User: What surface of the target does this binder cover? The target is TrbB, a thiol-disulfide isomerase of type-F conjugative transfer.

Target sequence: MLTHLLTLLLLLVPSVAEAGTLDDIARLEKKKEEMPPSPPAEPAPVWFRLADGRPVNISHWQIVHFLRSDCVHCHRFNPVLKSVAQQTGLNVFVFSFDGMGDAIFPKVVPVSESVVKDFFAELPRATPTDFLINTRTLVTIPLSQGDISEEALKQRLMETFALAVELGVQ

Starting binder, 71 residues: QSEEDEFDYEEFKEEFLYHKEKFKSPESTTLYILFVQIEQEAEDDPELLNRLMRQLYQAYQELIEELEEEQ

A model of the two together, with the target as the first chain:
């Protein structure tokens, strides 16, 4: 009896939550590829394990990656970033300073001066540079700059998500 | 007939990009990233495009109101 009422309530719940709205946008790319019966009204959790074993739901986080197509450090880092993104389930959005991508990230958006002023106000304008953005809280956190190792990138992610949890911005 | 009731995507795009240049903040760039993602993934589905852009417009209006209150 109660279980059937809960099911009916889920079907009747309006899908107008503000955070859920932005997360529906972030999931748009997957609709073309999947055979979904019905996507949930809110995003499914994406679990990331911290160094101490605590799970963190990172479904609201994306990586924003800045590259140039002729950047040697980018050519070394791009496979590392793609591998980590695939292992973690983080989406990668790519800006390009020269408007061109590479084999690892062929789909890019040309960077604008407005974007540079917003993200690089306190950082050298260098490539590769990576940020985490949160689509629920609109928080931006610098992740890394330069061609770091896969192990270093994973360590930065653990540190950054642990900090985000302690600050309540996840 | 290209109007979707009362929402005009092209008019919203012009307004959004104008205010993006006016309000310099990392939050405004996050909303710009979402705008680009919608254009890239919903370009073949005008009904979905307009629905998601209306939702983005709401989030944008809330951000602008917050930034103006901080002034």
């Amino acid at each position: 009896m109660l279980t059937h009422l809960l099911t009916l309530l889920l079907l009747l719940v309006p899908s107008v939550a503000e955070a859920g709205t932005l997360d529906d946008i972030a999931r748009l790319e997957k609709k073309k590829e999947e055979m979904p019966p019905s996507p949930p009204a809110e995003p499914a959790p994406v679990w990331f394990r911290l160094a101490d074993g605590r799970p963190v739901n990172i479904s609201h986080w994306q990586i924003v990656h800045f590259l140039r197509s002729d950047c040697v450090h980018c050519h070394r880092f791009n496979p590392v970033l793609k591998s980590v993104a695939q292992q973690t389930g983080l989406n990668v959005f790519v800006f390009s300073f020269d408007g061109m991508g590479d084999a690892i990230f062929p789909k890019v958006v040309p960077v604008s001066e407005s974007v540079v002023k917003d993200f690089f106000a306190e950082l050298p304008r260098a490539t590769p540079t990576d940020f985490l953005i949160n689509t629920r809280t609109l928080v931006t956190i610098p992740l890394s700059q330069g061609d770091i190792s896969e192990e270093a990138l994973k360590q930065r992610l653990m540190e950054t998500f642990a900090l985000a949890v302690e600050l309540g911005v996840q | 007939q290209s109007e979707e009731d009362e929402f005009d995507y092209e008019e919203f795009k012009e307004e959004f990009l104008y205010h993006k240049e006016k309000f310099k903040s990392p939050e405004s760039t996050t909303l710009y990233i979402l705008f680009v993602q919608i254009e890239q993934e919903a370009e073949d589905d005008p009904e979905l495009l307009n629905r998601l852009m209306r939702q983005l417009y709401q989030a944008y209006q809330e951000l602008i109101e917050e930034l103006e209150e901080e002034q």

Advisor: Mainly through its second helix, it covers a hydrophobic patch formed by the target's Val64, Phe93, Phe95 and Ile133, bordered by Asp118, Phe119 and Leu138. All structures and binding outcomes here are computed predictions, not measurements.

User: In the first trial, how do the binder mutations Pro26 to Thr and Thr30 to Asn alter the interaction?

Advisor: The predicted interaction is diminished. In helix 2, Asn30 adds hydrogen bonds to target Thr140 and the Leu138 backbone, and Thr26 rests against target Asp118 and Phe119. But the binder shifts and its Ser28 loses a hydrogen bond to Asp118, which may offset those gains. The starting design remains the parent sequence, the baseline for comparison.

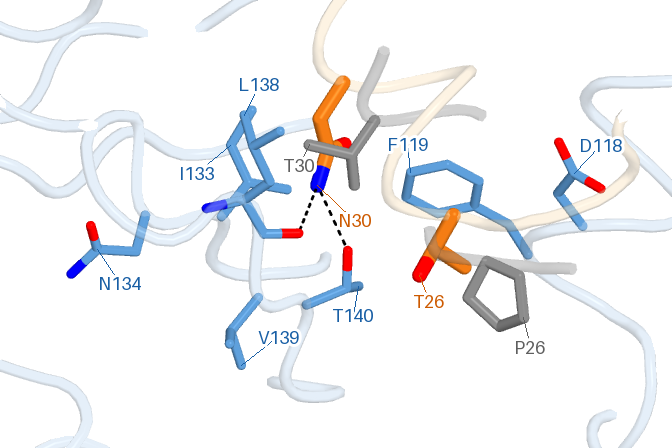
Thr30 to Asn and Pro26 to Thr near target Asp118, Leu138 and Thr140, with old side chains gray, new ones orange and target residues blue. Only one of the repeated predictions is pictured each time, with dashes for its possible hydrogen bonds; the text goes by what most predictions agree on, which may be fewer bonds.

User: Are Asp44 to Ser and Ala59 to Arg bad news for binding?

Advisor: No, predicted binding rises, and both join the parent sequence. In helix 3, Ala59 only grazes target Leu22, whereas the long arginine hydrogen-bonds to the backbone of target Thr135 and Arg136. That is the likelier cause, since loop position 44 makes no lasting contact either way.

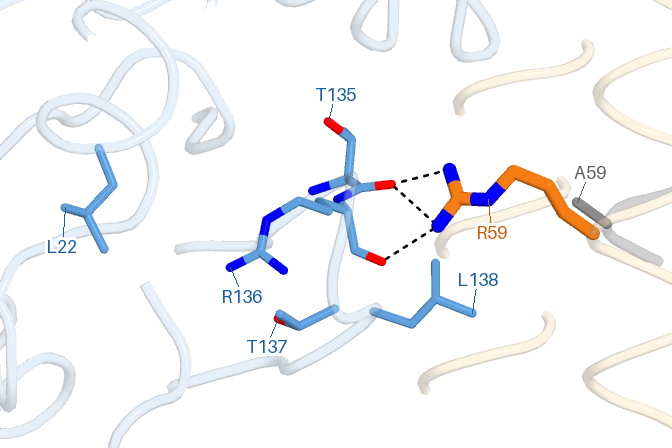
Ala59 to Arg beside target Thr135 and Arg136.

User: Glu27 to Lys and Thr30 to Val would impair recognition. True?

Advisor: Not true; predicted recognition improves, and both are kept. Position 27 still lies against target Leu138. Val30 trades threonine's hydroxyl for a methyl and touches target Ile133 as well as Leu138, plausibly suiting these nonpolar neighbours.

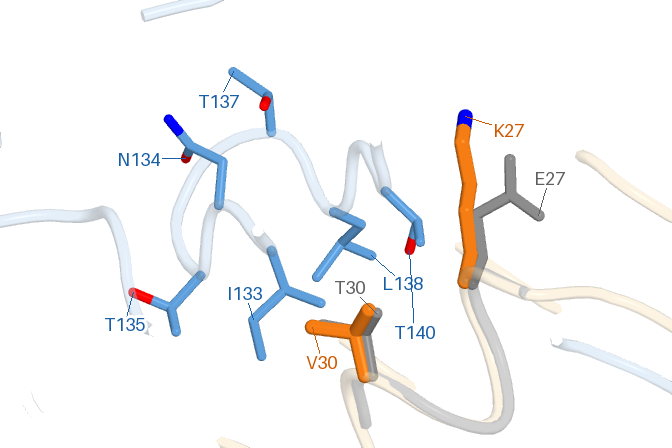
Thr30 to Val and Glu27 to Lys near target Ile133 and Leu138, with the old binder overlaid on the new pose.

User: Would Ile33 to Leu and Arg59 to Asn make the binder better?

Advisor: Probably not; the prediction is far worse. Leu33 touches the same central patch as isoleucine, but the shorter Asn59 loses arginine's backbone hydrogen bonds. The binder also shifts, and its Lys20, Ser25 and Ser28 lose their bonds to target Asp118. Either mutation could be responsible.

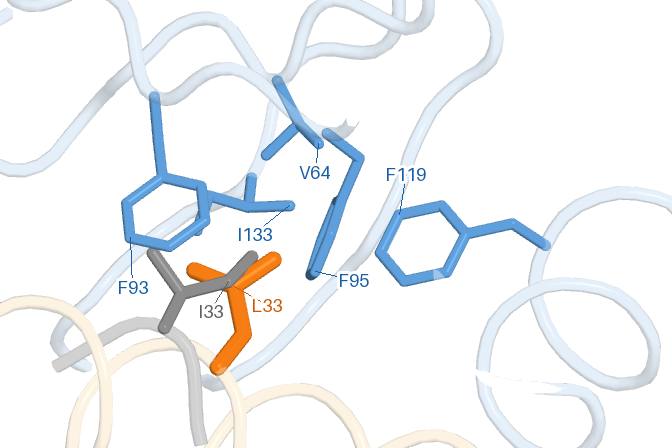
Ile33 to Leu among target Val64, Phe93, Phe95 and Ile133.

User: How do Lys20 to Leu and Ser25 to Ala alter the interaction?

Advisor: It is diminished in the model. Lys20, in helix 1, hydrogen-bonds to target Ser114 and forms a salt bridge with Asp118, while loop residue Ser25 makes a backbone hydrogen bond to Asp118. Neither nonpolar replacement keeps a steady contact, probably loosening this polar edge.

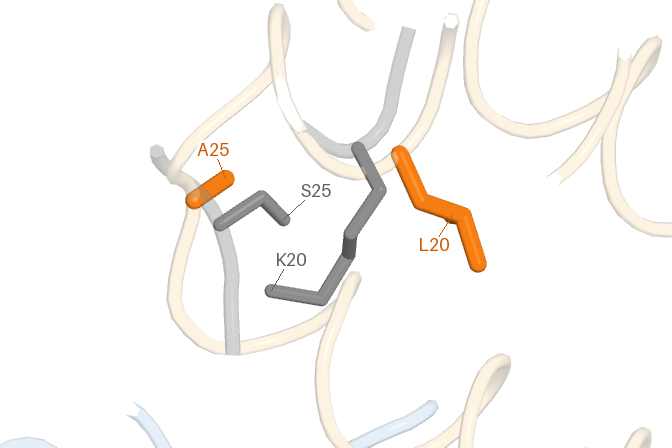
Lys20 to Leu and Ser25 to Ala, with the old binder overlaid on the new pose and no target residue near enough to draw.

User: Do Leu31 to Phe, Ile33 to Trp and Gln37 to Val hurt binding?

Advisor: Yes, predicted binding suffers greatly. In the parent sequence, Leu31 touches target Leu138, Ile33 fills the central patch, and Gln37 hydrogen-bonds to target Gln62. Tryptophan may be too bulky, but the variant cannot be placed reliably, so that is conjecture.

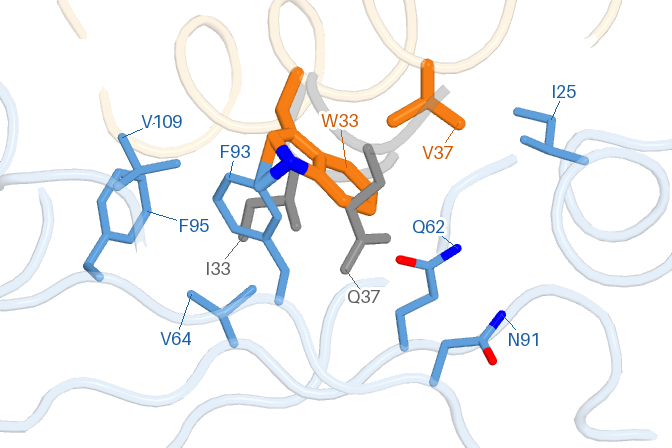
Ile33 to Trp and Gln37 to Val near target Gln62, Phe93 and Phe95.

User: Lys20 to Tyr and Ile33 to Val would impair recognition. True?

Advisor: True, according to the prediction. Tyr20 loses the salt bridge and merely brushes target Ser114. The smaller Val33 gains target Phe119 but no longer reaches Val64. Both losses may contribute.

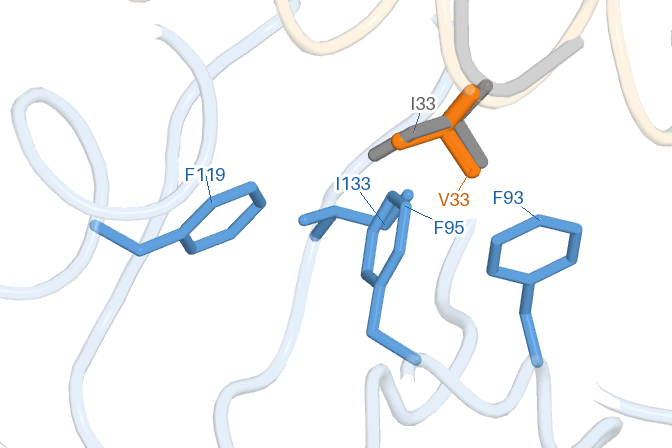
Ile33 to Val near target Phe93, Phe95 and Phe119, with the old binder overlaid on the new pose.

User: Would Ser28 to Thr and Thr29 to Ile improve it?

Advisor: Probably not; it looks worse in the model. Both original hydroxyl-bearing residues, early in helix 2, hydrogen-bond to target Asp118. Thr28 loses contact, and Ile29 preserves the packing but has no hydroxyl to offer. Binder Lys20 and Ser25 also lose their bonds to Asp118, suggesting these contacts support one another.

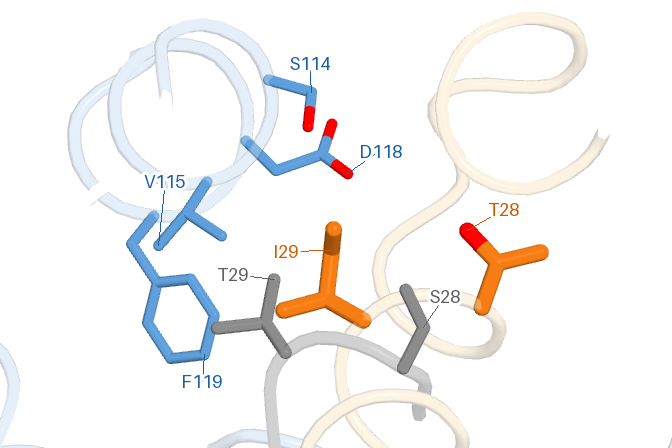
Thr29 to Ile and Ser28 to Thr near target Val115, Asp118 and Phe119.

User: What do Val30 to Glu, Leu34 to Thr and Tyr57 to Met do to the interaction?

Advisor: They are predicted to weaken it. Glu30 keeps valine's contacts and hydrogen-bonds to target Thr140, but a charge beside hydrophobic residues may be costly. The shorter Thr34 loses leucine's contact with target Thr135. Position 57 stays off the interface.

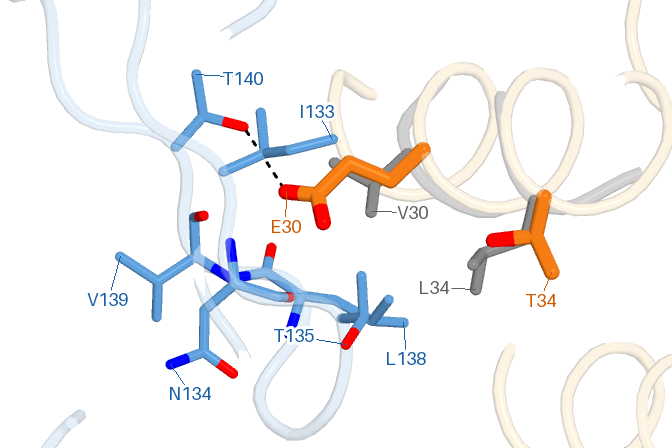
Val30 to Glu and Leu34 to Thr near target Thr135, Leu138 and Thr140.

User: Are Ser25 to His and Ile33 to Val bad news?

Advisor: Yes, modelled binding suffers. His25 loses the backbone hydrogen bond to target Asp118, and binder Ser28 lets go too. Val33 again falls short of target Val64, hinting that it underfills the patch.

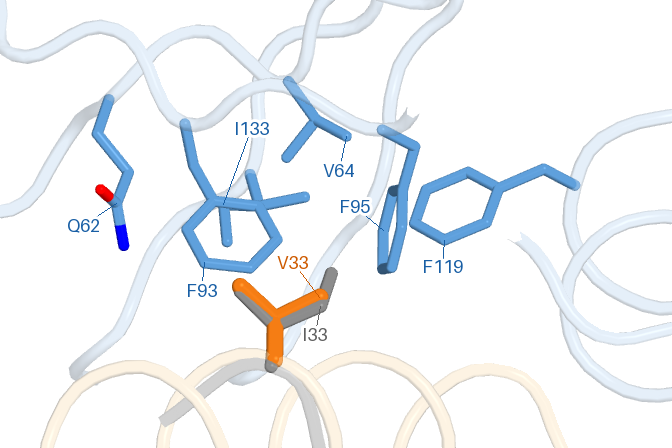
Ile33 to Val near target Val64, Phe93 and Phe95, with the old binder overlaid on the new pose.

User: Leu31 to Gln and Ile33 to Thr would impair recognition. True?

Advisor: True; predicted recognition is severely impaired, and no trustworthy pose emerges. Both mutations put polar groups where hydrocarbon meets target Leu138 and the central patch, probably removing favorable hydrophobic burial.

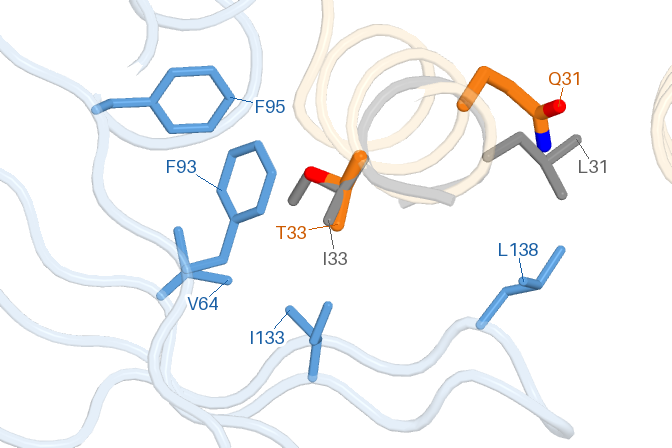
Ile33 to Thr and Leu31 to Gln near target Phe93, Phe95 and Leu138, with the variant overlaid on the earlier pose.

User: Would Glu4 to Trp and Lys20 to Ser make it better?

Advisor: Probably not; the prediction is worse. Position 4 has no stable target contact before or after. Short, uncharged Ser20 loses lysine's bonds to target Ser114 and Asp118, the likelier cause.

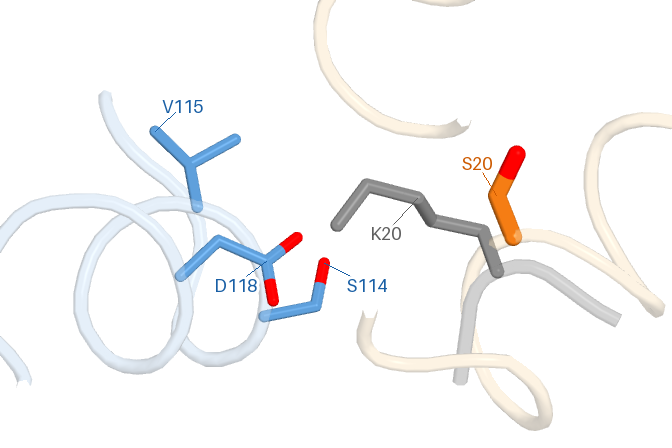
Lys20 to Ser near target Ser114 and Asp118.

User: How do Lys13 to Arg, Lys24 to Gly and Thr29 to Ser alter the interaction?

Advisor: The computed interaction is enhanced, and all three enter the parent sequence. Ser29 gives up target Val115 but keeps the Asp118 hydrogen bond, and binder Ile33 gains target Phe119. Position 13 stays off the interface, while 24 still just skims Asp118. A smaller serine or a more flexible loop may let the helix settle, but the contacts cannot single out a cause.

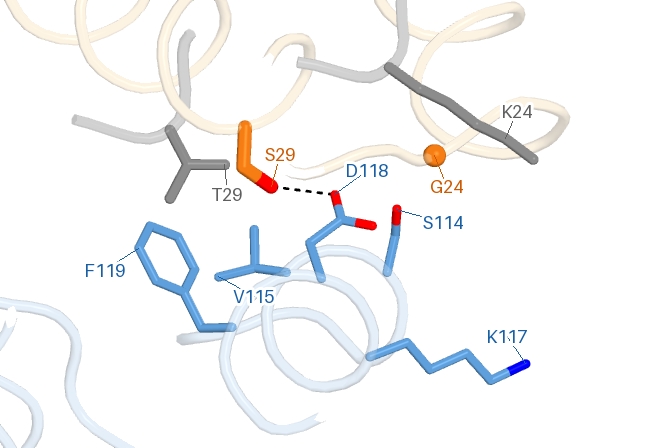
Thr29 to Ser and Lys24 to Gly near target Val115, Asp118 and Phe119.

User: Do Glu4 to Leu and Lys20 to Met hurt binding?

Advisor: No, they are about neutral in the prediction, and are not kept. Leu4 makes no steady contact. Met20 loses the salt bridge but retains a backbone hydrogen bond to target Ser114, so lysine's charge seems dispensable in this parent sequence.

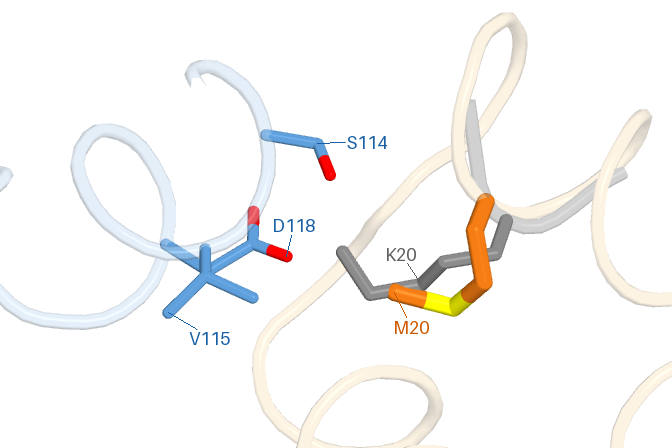
Lys20 to Met near target Ser114 and Asp118.

User: Gln37 to Thr and Tyr57 to Lys would impair recognition. True?

Advisor: Not true; predicted recognition stays roughly steady, and the parent sequence stands. Thr37 loses the hydrogen bond to target Gln62 and most of glutamine's packing, so these appear nonessential. Position 57 remains out of contact.

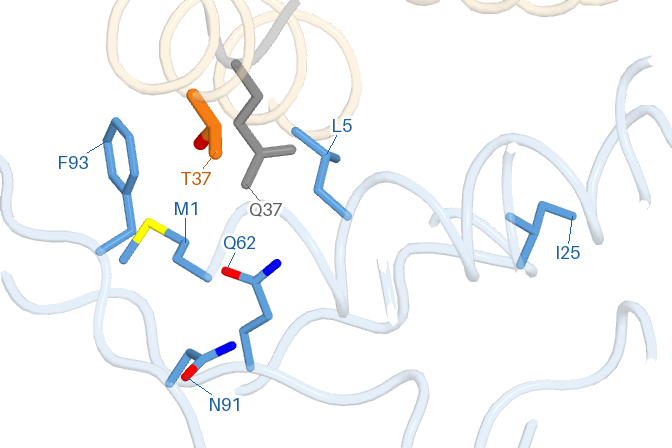
Gln37 to Thr near target Ile25, Gln62 and Phe93.

User: Would Leu52 to Met and Arg54 to Phe make the binder better?

Advisor: Probably not; the prediction looks little changed, so neither is kept. In helix 3, Met52 loses leucine's contact with target Thr21, apparently a minor one, and position 54 stays off the interface.

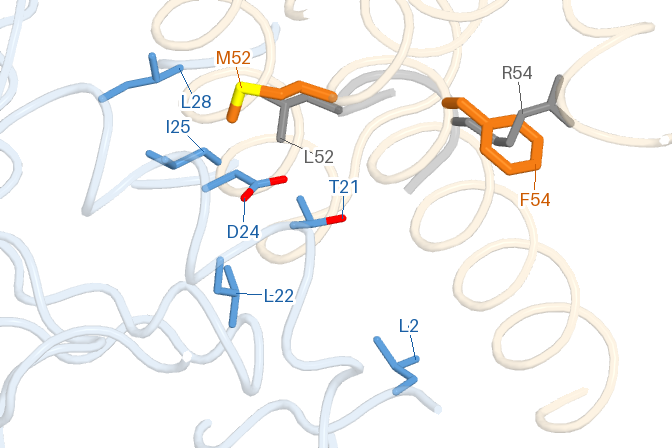
Leu52 to Met and Arg54 to Phe, with target Thr21, Ile25 and Leu28.

User: How do Ser25 to Asn and Pro26 to Arg alter the interaction?

Advisor: They leave the predicted interaction about the same, and are not adopted. Asn25 loses the bond to target Asp118, but Arg26, unlike proline, hydrogen-bonds to the backbone of target Asp118 and Phe119, perhaps compensating.

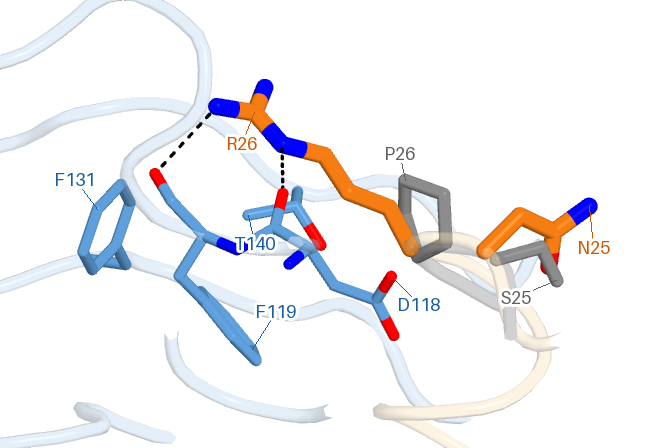
Pro26 to Arg and Ser25 to Asn near target Asp118, Phe119 and Thr140.

User: Which design is best overall, and what does this target want?

Advisor: The best combines Lys13 to Arg, Lys24 to Gly, Glu27 to Lys, Thr29 to Ser, Thr30 to Val, Asp44 to Ser and Ala59 to Arg. It is predicted to bind far better than the start, with a confidently modelled interface.

Final sequence: QSEEDEFDYEEFREEFLYHKEKFGSPKSSVLYILFVQIEQEAESDPELLNRLMRQLYQRYQELIEELEEEQ

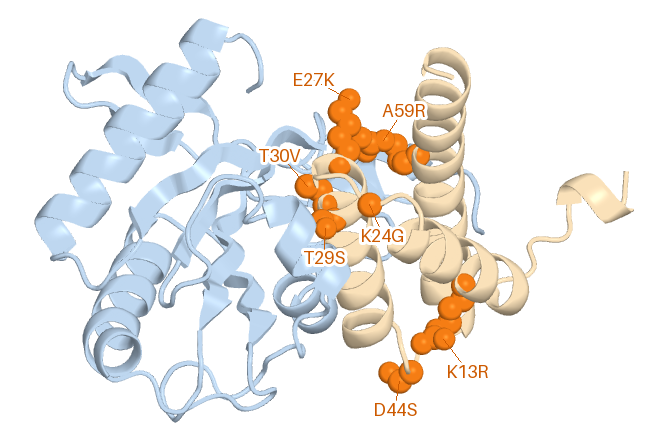
The final complex, with the target pale blue, the binder pale orange and side chains that differ from the start as orange spheres.

The predictions favor a hydrophobic face on helix 2, with Ile33 in the central patch, Val30 and Leu31 against target Leu138, and Leu34 by target Ile25 and Thr135. Around it, they favor a small hydroxyl at binder position 29 for target Asp118, Lys20 and Ser25 along the same edge, and Arg59 reaching the backbone of target Thr135 and Arg136. Binder positions 37 and 52 appear more tolerant.

They disfavor resizing Ile33, putting polar or charged replacements at 30, 31 or 33, and stripping away the bonds around target Asp118. Every trial combines mutations, so these preferences for single positions remain inferences.